The surface that the binder covered on its target, an OsmC family peroxiredoxin from the TACK group, was mostly helical, with a loop at one edge and a mixture of nonpolar and charged side chains. All structures and binding effects described here were computed, and none was measured.

Target sequence: MSQIRGKVVFEGDMKFRASVGESSIEMSEDGLKPMEAVLLAAGTCTAMDIVAIIRKAGYEVQGMEVELEADREEKYPKVFREIRIIYRVRGNIPEELVKKAIEMSQNRYCSVGIMLKRGGVKVVTSFHVINA

Starting minibinder sequence: MELDTNLTEEEYEVAKELFDEYEENILKKFGDKLKDIKITLSVETEDGESKLVLDFSVKVDPNNPESFDDFFFLFEILDKLAEEIEEEIEKRKQ

This is the structural model for those sequences.
Amino acid sequence: MSQIRGKVVFEGDMKFRASVGESSIEMSEDGLKPMEAVLLAAGTCTAMDIVAIIRKAGYEVQGMEVELEADREEKYPKVFREIRIIYRVRGNIPEELVKKAIEMSQNRYCSVGIMLKRGGVKVVTSFHVINA
Amino acid sequence: MELDTNLTEEEYEVAKELFDEYEENILKKFGDKLKDIKITLSVETEDGESKLVLDFSVKVDPNNPESFDDFFFLFEILDKLAEEIEEEIEKRKQ
Repeated sequence: MSQIRGKVVFEGDMKFRASVGESSIEMSEDGLKPMEAVLLAAGTCTAMDIVAIIRKAGYEVQGMEVELEADREEKYPKVFREIRIIYRVRGNIPEELVKKAIEMSQNRYCSVGIMLKRGGVKVVTSFHVINA
Repeated sequence: MELDTNLTEEEYEVAKELFDEYEENILKKFGDKLKDIKITLSVETEDGESKLVLDFSVKVDPNNPESFDDFFFLFEILDKLAEEIEEEIEKRKQ
């Protein structure tokens, strides 16, 4: 069992620096907000899965863009109600491979997305393959 | 696939026995269907902790739809191998 340790340091004016090991990110009321960071983590997590799966099948990912949209509930604490993930994958990659890779990521490997789904968040996906 | 464990030699040998069995069965079943099957079991050490890493690659033929189904089924088989390895290691630590 591995353990992850992090630190969040107040920097004044509702700005915070959050870190894990040597990596850090700034969050603030006027910049990147905590719920936005969660949304970005969900997108990044599944993007990593897609790249890894496609590579294991012998294909090269020449580029990838993951667009993210989210709706929050109106009442506090205004958690996510729905997240929409649109994958744009560049490369000479069969669409069926990308489709199945997304299904595997969403159902098995994307820990951030699965955690959100267990919490009741609806996750909707779609994709496009863009020829290089 | 990574297994975050500090392994004794006995625990590694159990993992390798399961790996060897699965590898043999995978090559028997998919050797004529998927090209360039490569499956590896390795130990990586980071900050004094050992990780057991199970990885694989193949070359999927885009003109053969059965290759996609076989590739994803192989993915499921290797997930099961990882689960069995974790279960056997946990039994021996208790």

On the target, one helix supplied I53, K56 and A57, followed by loop residues G58 and Y59, while another helical stretch ran from E96 to Y109. The binder laid its second helix across this surface, with its third strand and the following loop beside target K56. Each design was made from the best one so far, called the baseline, and compared with it. Substitutions always refer to the binder.

V58→T, in the loop after the third strand, produced tighter predicted binding than the starting design. The valine's backbone had hydrogen bonded to that of target K56. Threonine kept this bond and added a backbone bond to target G58. Since the side chain made neither bond, any benefit was probably indirect, perhaps a small shift of the loop. This design became the baseline.

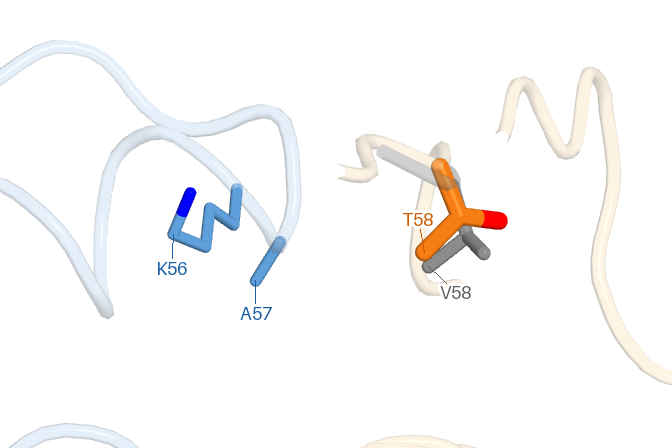
V58→T beside target K56 and A57, with the old side chain in gray, the new one in orange and target residues in blue. These views use one predicted model apiece and draw its polar contacts as dashes; some don't hold up in repeat predictions, and the text doesn't count them.

According to the prediction, V60→W, P62→Y and D79→W together made the binder far worse at holding the target. In the loop, V60 had touched and hydrogen bonded to target A57, and P62 had rested on target Y59. On the helix, D79 had formed a salt bridge with target R108 and a hydrogen bond with Y109. No reliable complex emerged, so crowding by the bulky rings could only be suspected. The baseline stood.

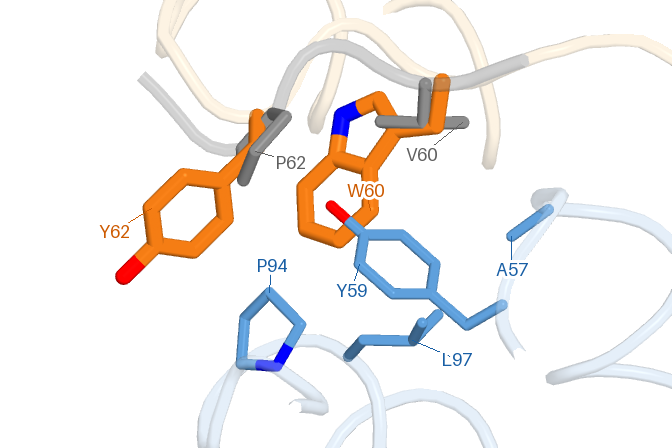
V60→W and P62→Y with target A57, Y59, P94 and L97.

The predicted effect of D55→W with T58→K was a large drop in target engagement. D55, on the third strand, had paired with the positive charge of target K56, and T58 had made the loop's backbone bonds. The new design could not be placed with confidence and was dropped. Removing an acid while adding a lysine near K56 may have been electrostatically unfavorable.

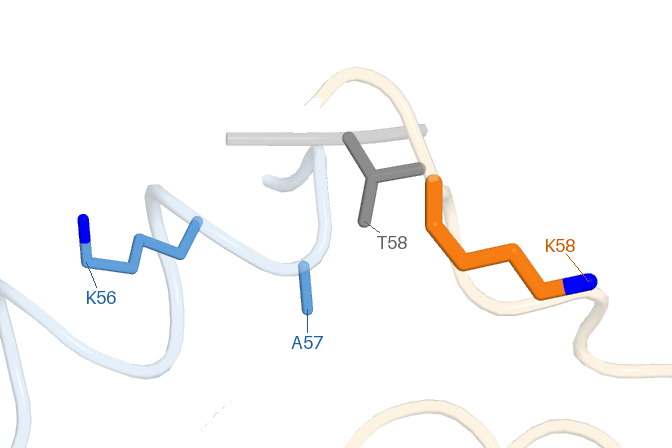
T58→K near target K56 and A57.

With L78→E, in the second helix, predicted binding deteriorated sharply. The leucine had made no steady contact with the target, whereas glutamate formed a salt bridge with target K56. However, binder F56 stopped packing against that lysine, and binder F71 lost target L97. A new charge pair apparently could not repay the disturbed packing, and the leucine stayed.

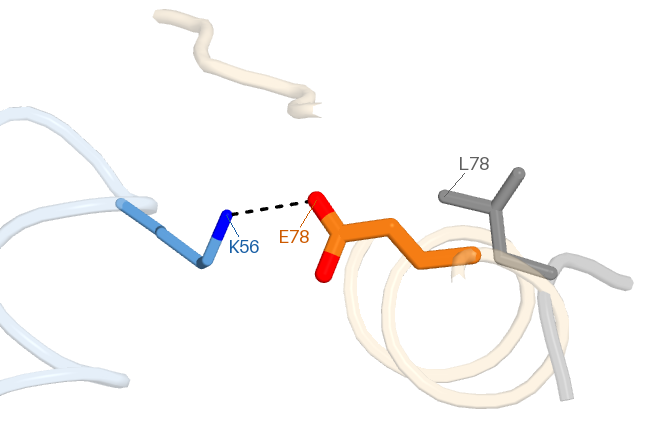
L78→E and target K56.

V60→P with F68→L produced tighter modelled binding than the baseline. Proline still touched target A57 but gave up the valine's hydrogen bonds to A57 and Y59. On the helix, leucine lay against target E96 and L97, where phenylalanine had met P94 and L97. Binder S57 also gained contact with target K56, while T58 lost its bond to G58. A stiffer loop or a better helix fit might have explained the gain, and both substitutions were carried forward.

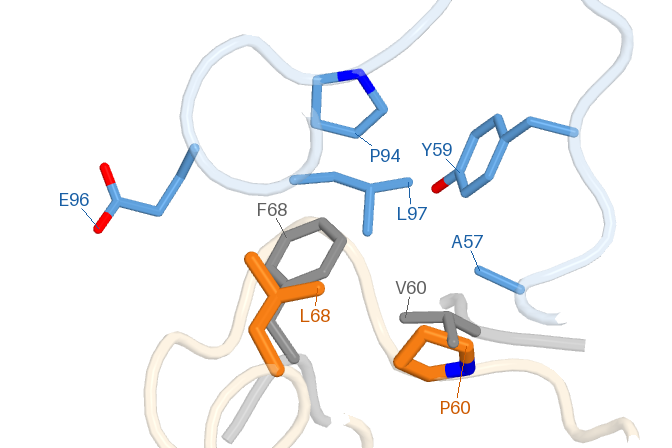
F68→L and V60→P among target A57, Y59, P94, E96 and L97.

F56→I was predicted to make the binder worse at holding the target. From the third strand, the phenylalanine had packed against target K56, a residue whose long hydrocarbon stem can lie along a ring. The shorter, branched isoleucine only grazed it, and binder F75 lost target M104. The ring's reach seemed to matter, and F56 was retained.

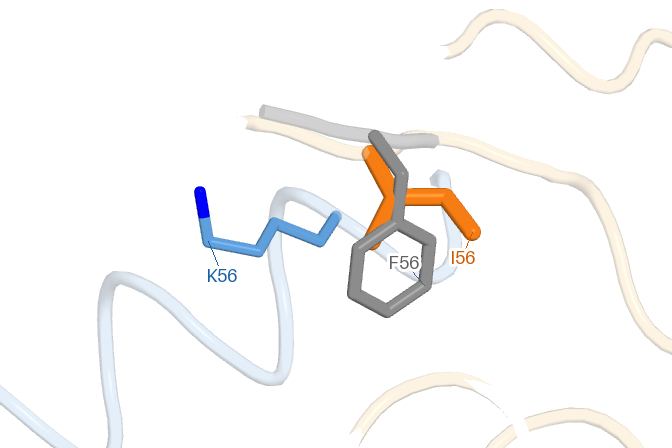
F56→I next to target K56.

Under V53→I and S67→F, predicted target engagement improved. Binder position 53, on the third strand, had no steady target contact before or after. At position 67, in the second helix, phenylalanine reached target A57, which serine had not, and binder P60 shifted from A57 to target G58 and Y59. Covering the small alanine with a ring was a plausible source of the gain, though it was not tested alone. Both entered the baseline.

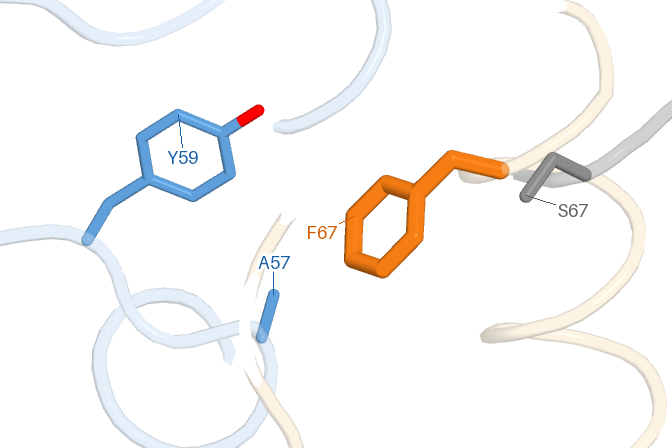
S67→F with target A57 and Y59.

For E17→K with L78→E, computed binding deteriorated relative to the baseline. Neither position, in the first and second helices respectively, touched the target steadily before or after. Elsewhere, binder D79 lost packing against target R108, and binder E83 lost its salt bridge to it. The contacts offered no direct cause, although a charge replacing L78 may have unsettled the binder's own packing. Neither substitution was kept.

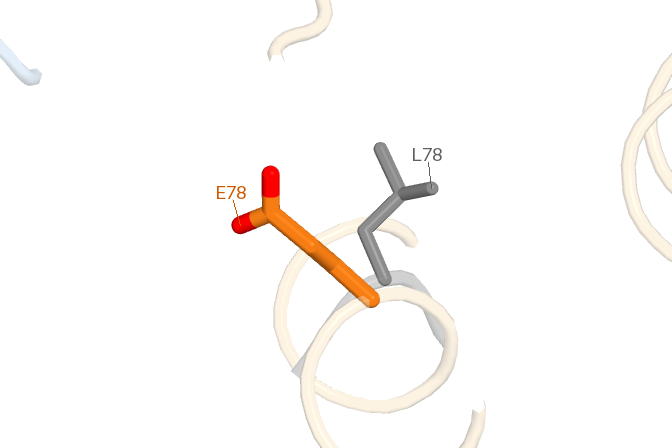
L78→E, with no target residue near enough to be drawn.

K59→M with F71→R produced far looser predicted binding. K59, in the loop, had only brushed target A57 and G58, but F71, in the second helix, had covered target I53, K56 and A57. No dependable arrangement was found, and the baseline remained. Arginine was the likelier culprit, since it brought positive charge to a largely nonpolar spot beside a lysine.

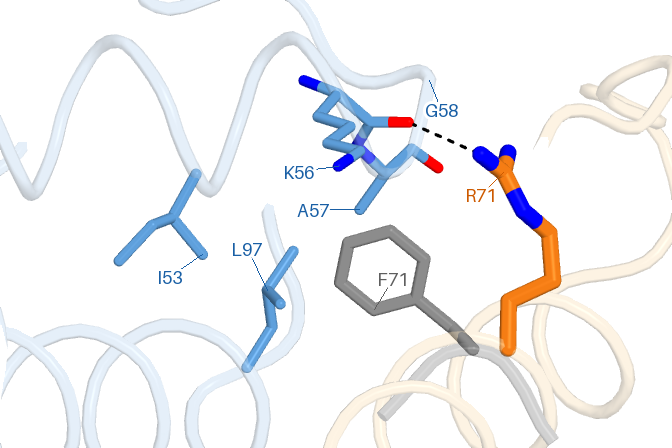
F71→R facing target I53, K56, A57, G58 and L97.

In the prediction, F67→L and D79→T left the binder much worse at holding the target. These helix substitutions removed both the ring on target A57 and the acid that engaged target R108 and Y109. Threonine cannot form a salt bridge, but without a credible model of the complex the two losses could not be weighed. The design was set aside.

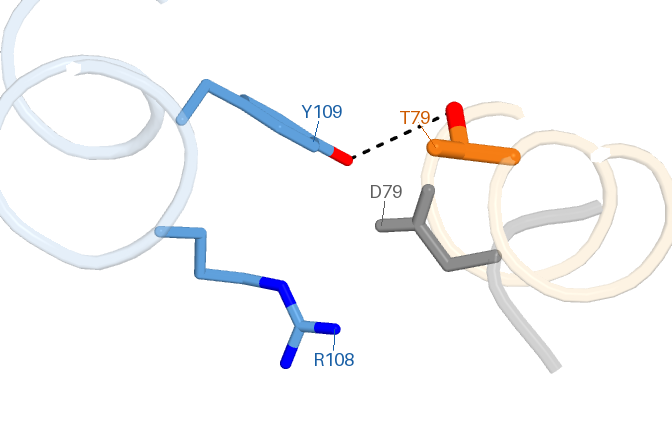
D79→T near target R108 and Y109.

After T58→V, which restored the original loop residue, predicted target engagement was comparable to the baseline. Valine made the same backbone bonds to target K56 and G58 and the same contact with A57. In this setting the threonine's hydroxyl appeared dispensable, and either small, branched residue served. The baseline kept its threonine.

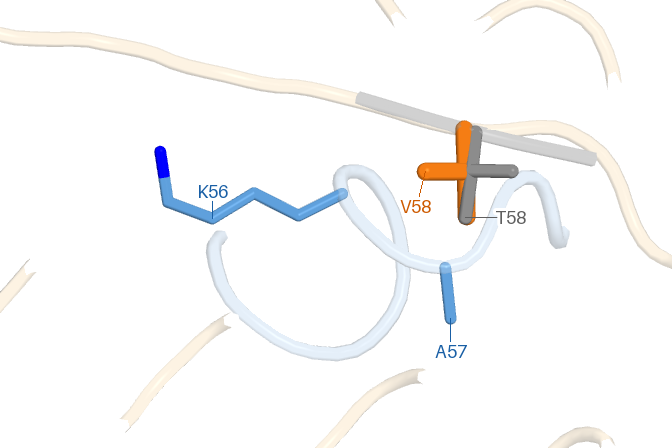
T58→V beside target K56 and A57.

With F72→L and D79→Y, modelled binding deteriorated greatly. From the second helix, F72 had spanned target I53, L97, K100 and M104, whereas leucine reached only K100 and M104. Tyrosine still lay against target Y109 but lacked the aspartate's hydrogen bond to it and salt bridge to R108. Binder E76 took over from E83 in pairing with R108, which evidently did not compensate. Both substitutions were discarded.

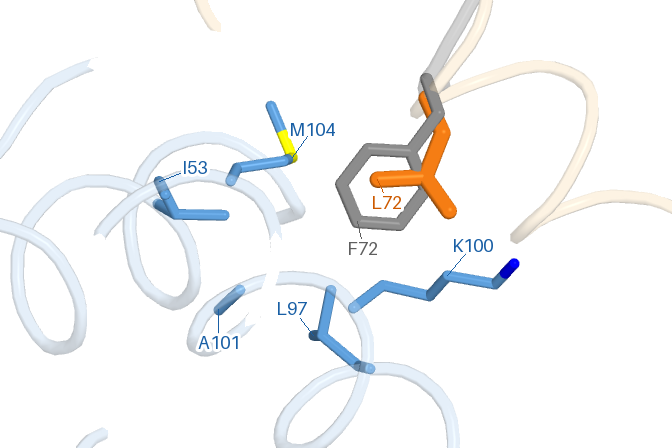
F72→L among target I53, L97, K100, A101 and M104.

D55→K with F72→Y produced much looser computed binding than the baseline. Lysine at 55 lost the salt bridge to target K56, as expected for like charges. Tyrosine at 72 hydrogen bonded to the backbone of target E96 and touched K100, but left I53, L97 and M104. Its hydroxyl may have drawn the ring off this nonpolar patch, though the charge reversal could also have been costly. The baseline was unchanged.

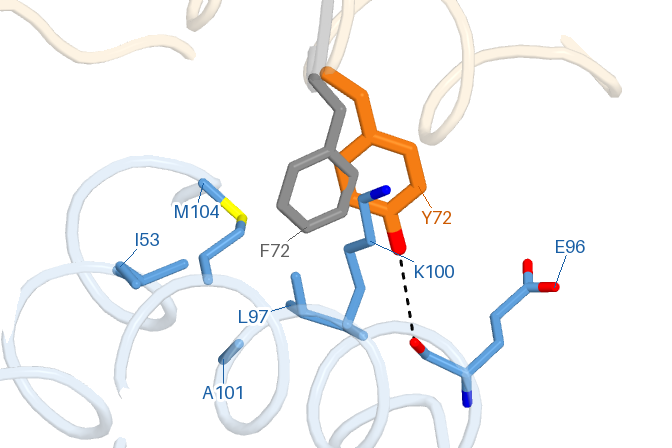
F72→Y with target I53, E96, L97, K100, A101 and M104.

According to the prediction, F56→H and E83→Y made the binder worse at holding the target. Histidine, smaller and more polar than phenylalanine, scarcely met target K56, much as with isoleucine earlier. On the second helix, tyrosine gave up the glutamate's salt bridge to target R108 and found no steady partner. Either loss could have contributed, and neither substitution was adopted.

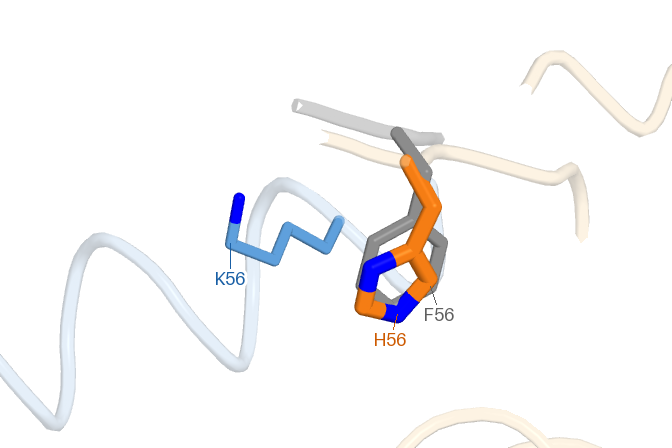
F56→H next to target K56.

The combined effect of T58→V, E66→K and F75→M was improved predicted engagement. Valine kept its contacts with target K56 and A57 but lost the bond to G58, and loop position 66 had no steady target contact either way. On the helix, methionine retained the phenylalanine's packing on target I53, M104 and Y109 while releasing K56. Since T58→V alone had been neutral, the flexible methionine or the altered charge probably helped, although the contacts showed no clear reason. All three joined the baseline.

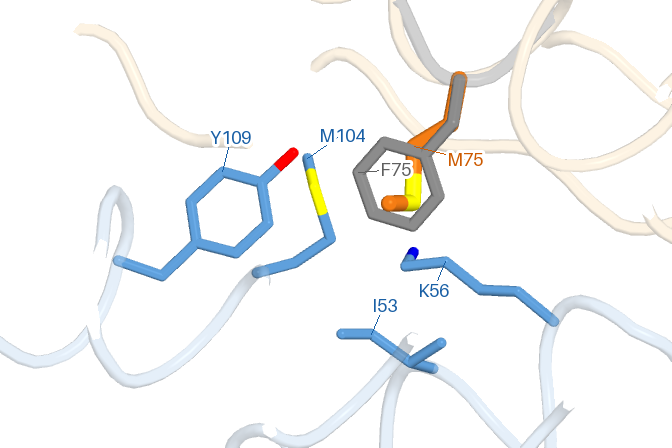
F75→M among target I53, K56, M104 and Y109.

For F71→A with F72→H, predicted binding deteriorated severely. These neighboring rings had together covered target I53, K56, A57, L97, K100 and M104. Alanine removed most of one side chain, and histidine made the other polar. The complex could no longer be modelled reliably, consistent with the loss of a hydrophobic center, and both phenylalanines stayed.

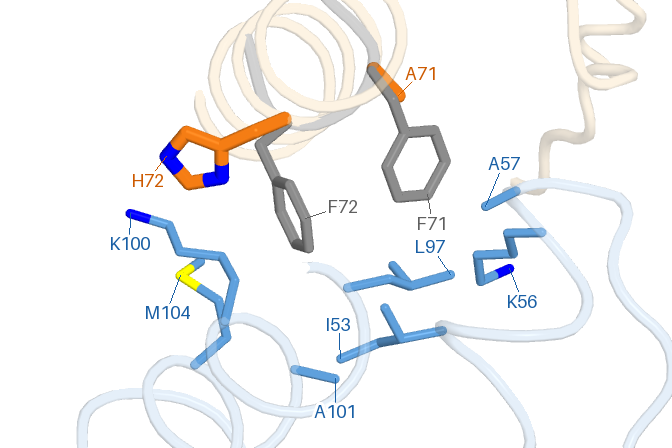
F72→H and F71→A, laid onto the earlier design's pose, with target I53, K56, A57, L97, K100, A101 and M104.

D4→E with D79→Y produced looser predicted binding. D4, on the first strand, had made only marginal contact with target S2, and glutamate made no steady contact. Tyrosine at 79 again touched target Y109 without the aspartate's hydrogen bond or its salt bridge to R108, while binder E76 again paired with the arginine. The repetition suggested that a ring was a poor replacement for this acid. The baseline held.

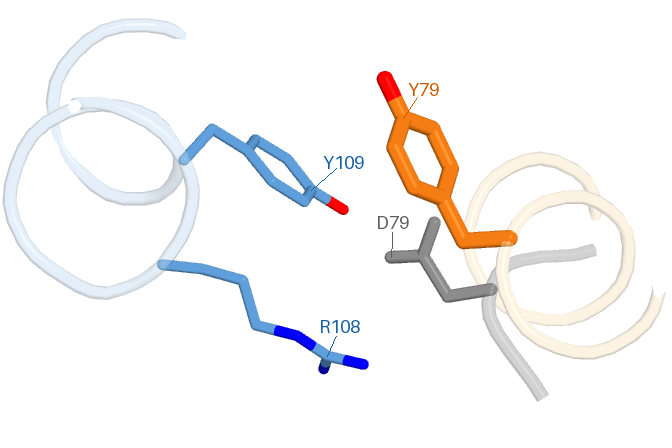
D79→Y near target R108 and Y109.

F56→L, P60→V and F72→P were predicted to make the binder far worse at holding the target. The original residues had packed, respectively, on target K56, on G58 and Y59, and on the patch around L97 and M104. No trustworthy placement resulted, and the design was dropped. Proline at 72 was a natural suspect, because it both removed the aromatic ring and was likely to distort the helix.

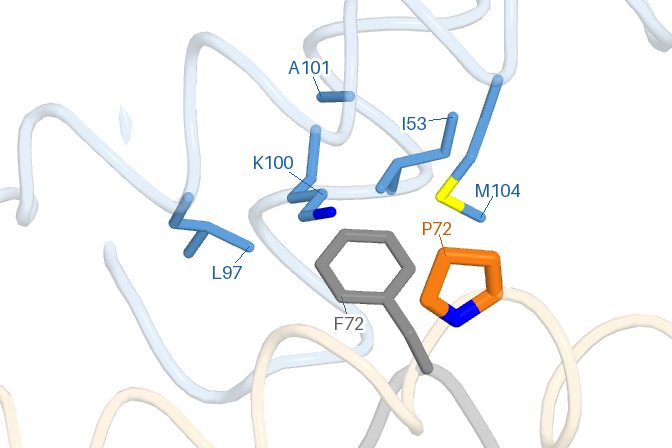
F72→P facing target I53, L97, K100, A101 and M104.

With D4→S, F56→Y and F67→L, predicted target engagement fell far below the baseline. Serine lost the faint contact with target S2, while tyrosine preserved the packing on target K56. Leucine no longer reached target A57, and binder F71 lost target I53. This pointed toward position 67, although a cost from the other substitutions could not be excluded. None was kept.

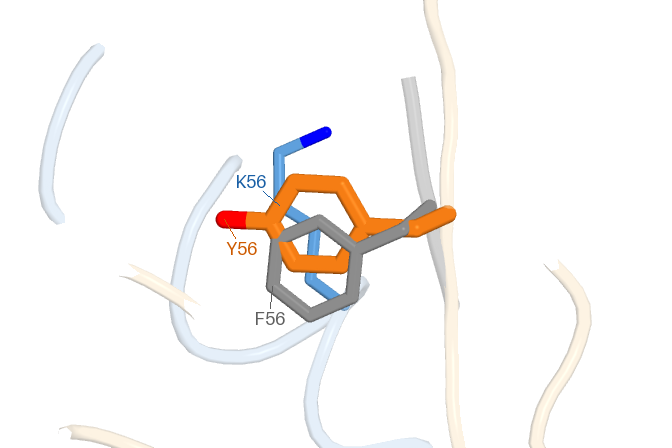
F56→Y next to target K56.

The best design overall was therefore the one reached with T58→V, E66→K and F75→M. It differed from the start by V53→I, V60→P, E66→K, S67→F, F68→L and F75→M, with position 58 back at valine. It was predicted to bind far better than the start, and its interface was modelled with confidence.

Final binder sequence: MELDTNLTEEEYEVAKELFDEYEENILKKFGDKLKDIKITLSVETEDGESKLILDFSVKPDPNNPKFLDDFFFLMEILDKLAEEIEEEIEKRKQ

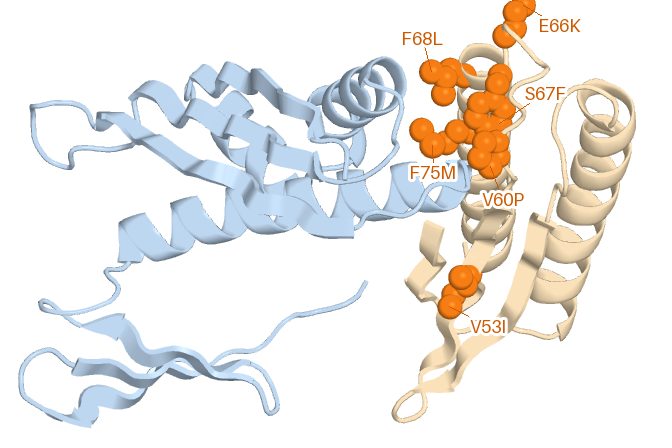
The final complex, with the target in pale blue, the binder in pale orange and side chains that differ from the start as orange spheres.

Taken together, the predictions favored a nonpolar center on the binder's second helix: F71 and F72 over target I53, A57, L97 and M104, flanked by F67 on A57, leucine at 68 on L97 and methionine at 75 on I53, M104 and Y109. Around target K56, they favored an acid at binder position 55, phenylalanine at 56 and valine or threonine at 58 with its backbone hydrogen bond, followed by proline at 60 against target G58 and Y59. At the other edge, they favored aspartate at 79, which met both target R108 and Y109.

The predictions disfavored designs that shrank the rings at 56, 67, 71 or 72 or made them polar, removed the acids at 55 or 79, put bulky rings into the loop, or replaced L78 with glutamate. Because most of these substitutions were tried in combination, the overall pattern was firmer than any single assignment: close nonpolar packing in the middle, with acids facing the target's positive charges at the rim.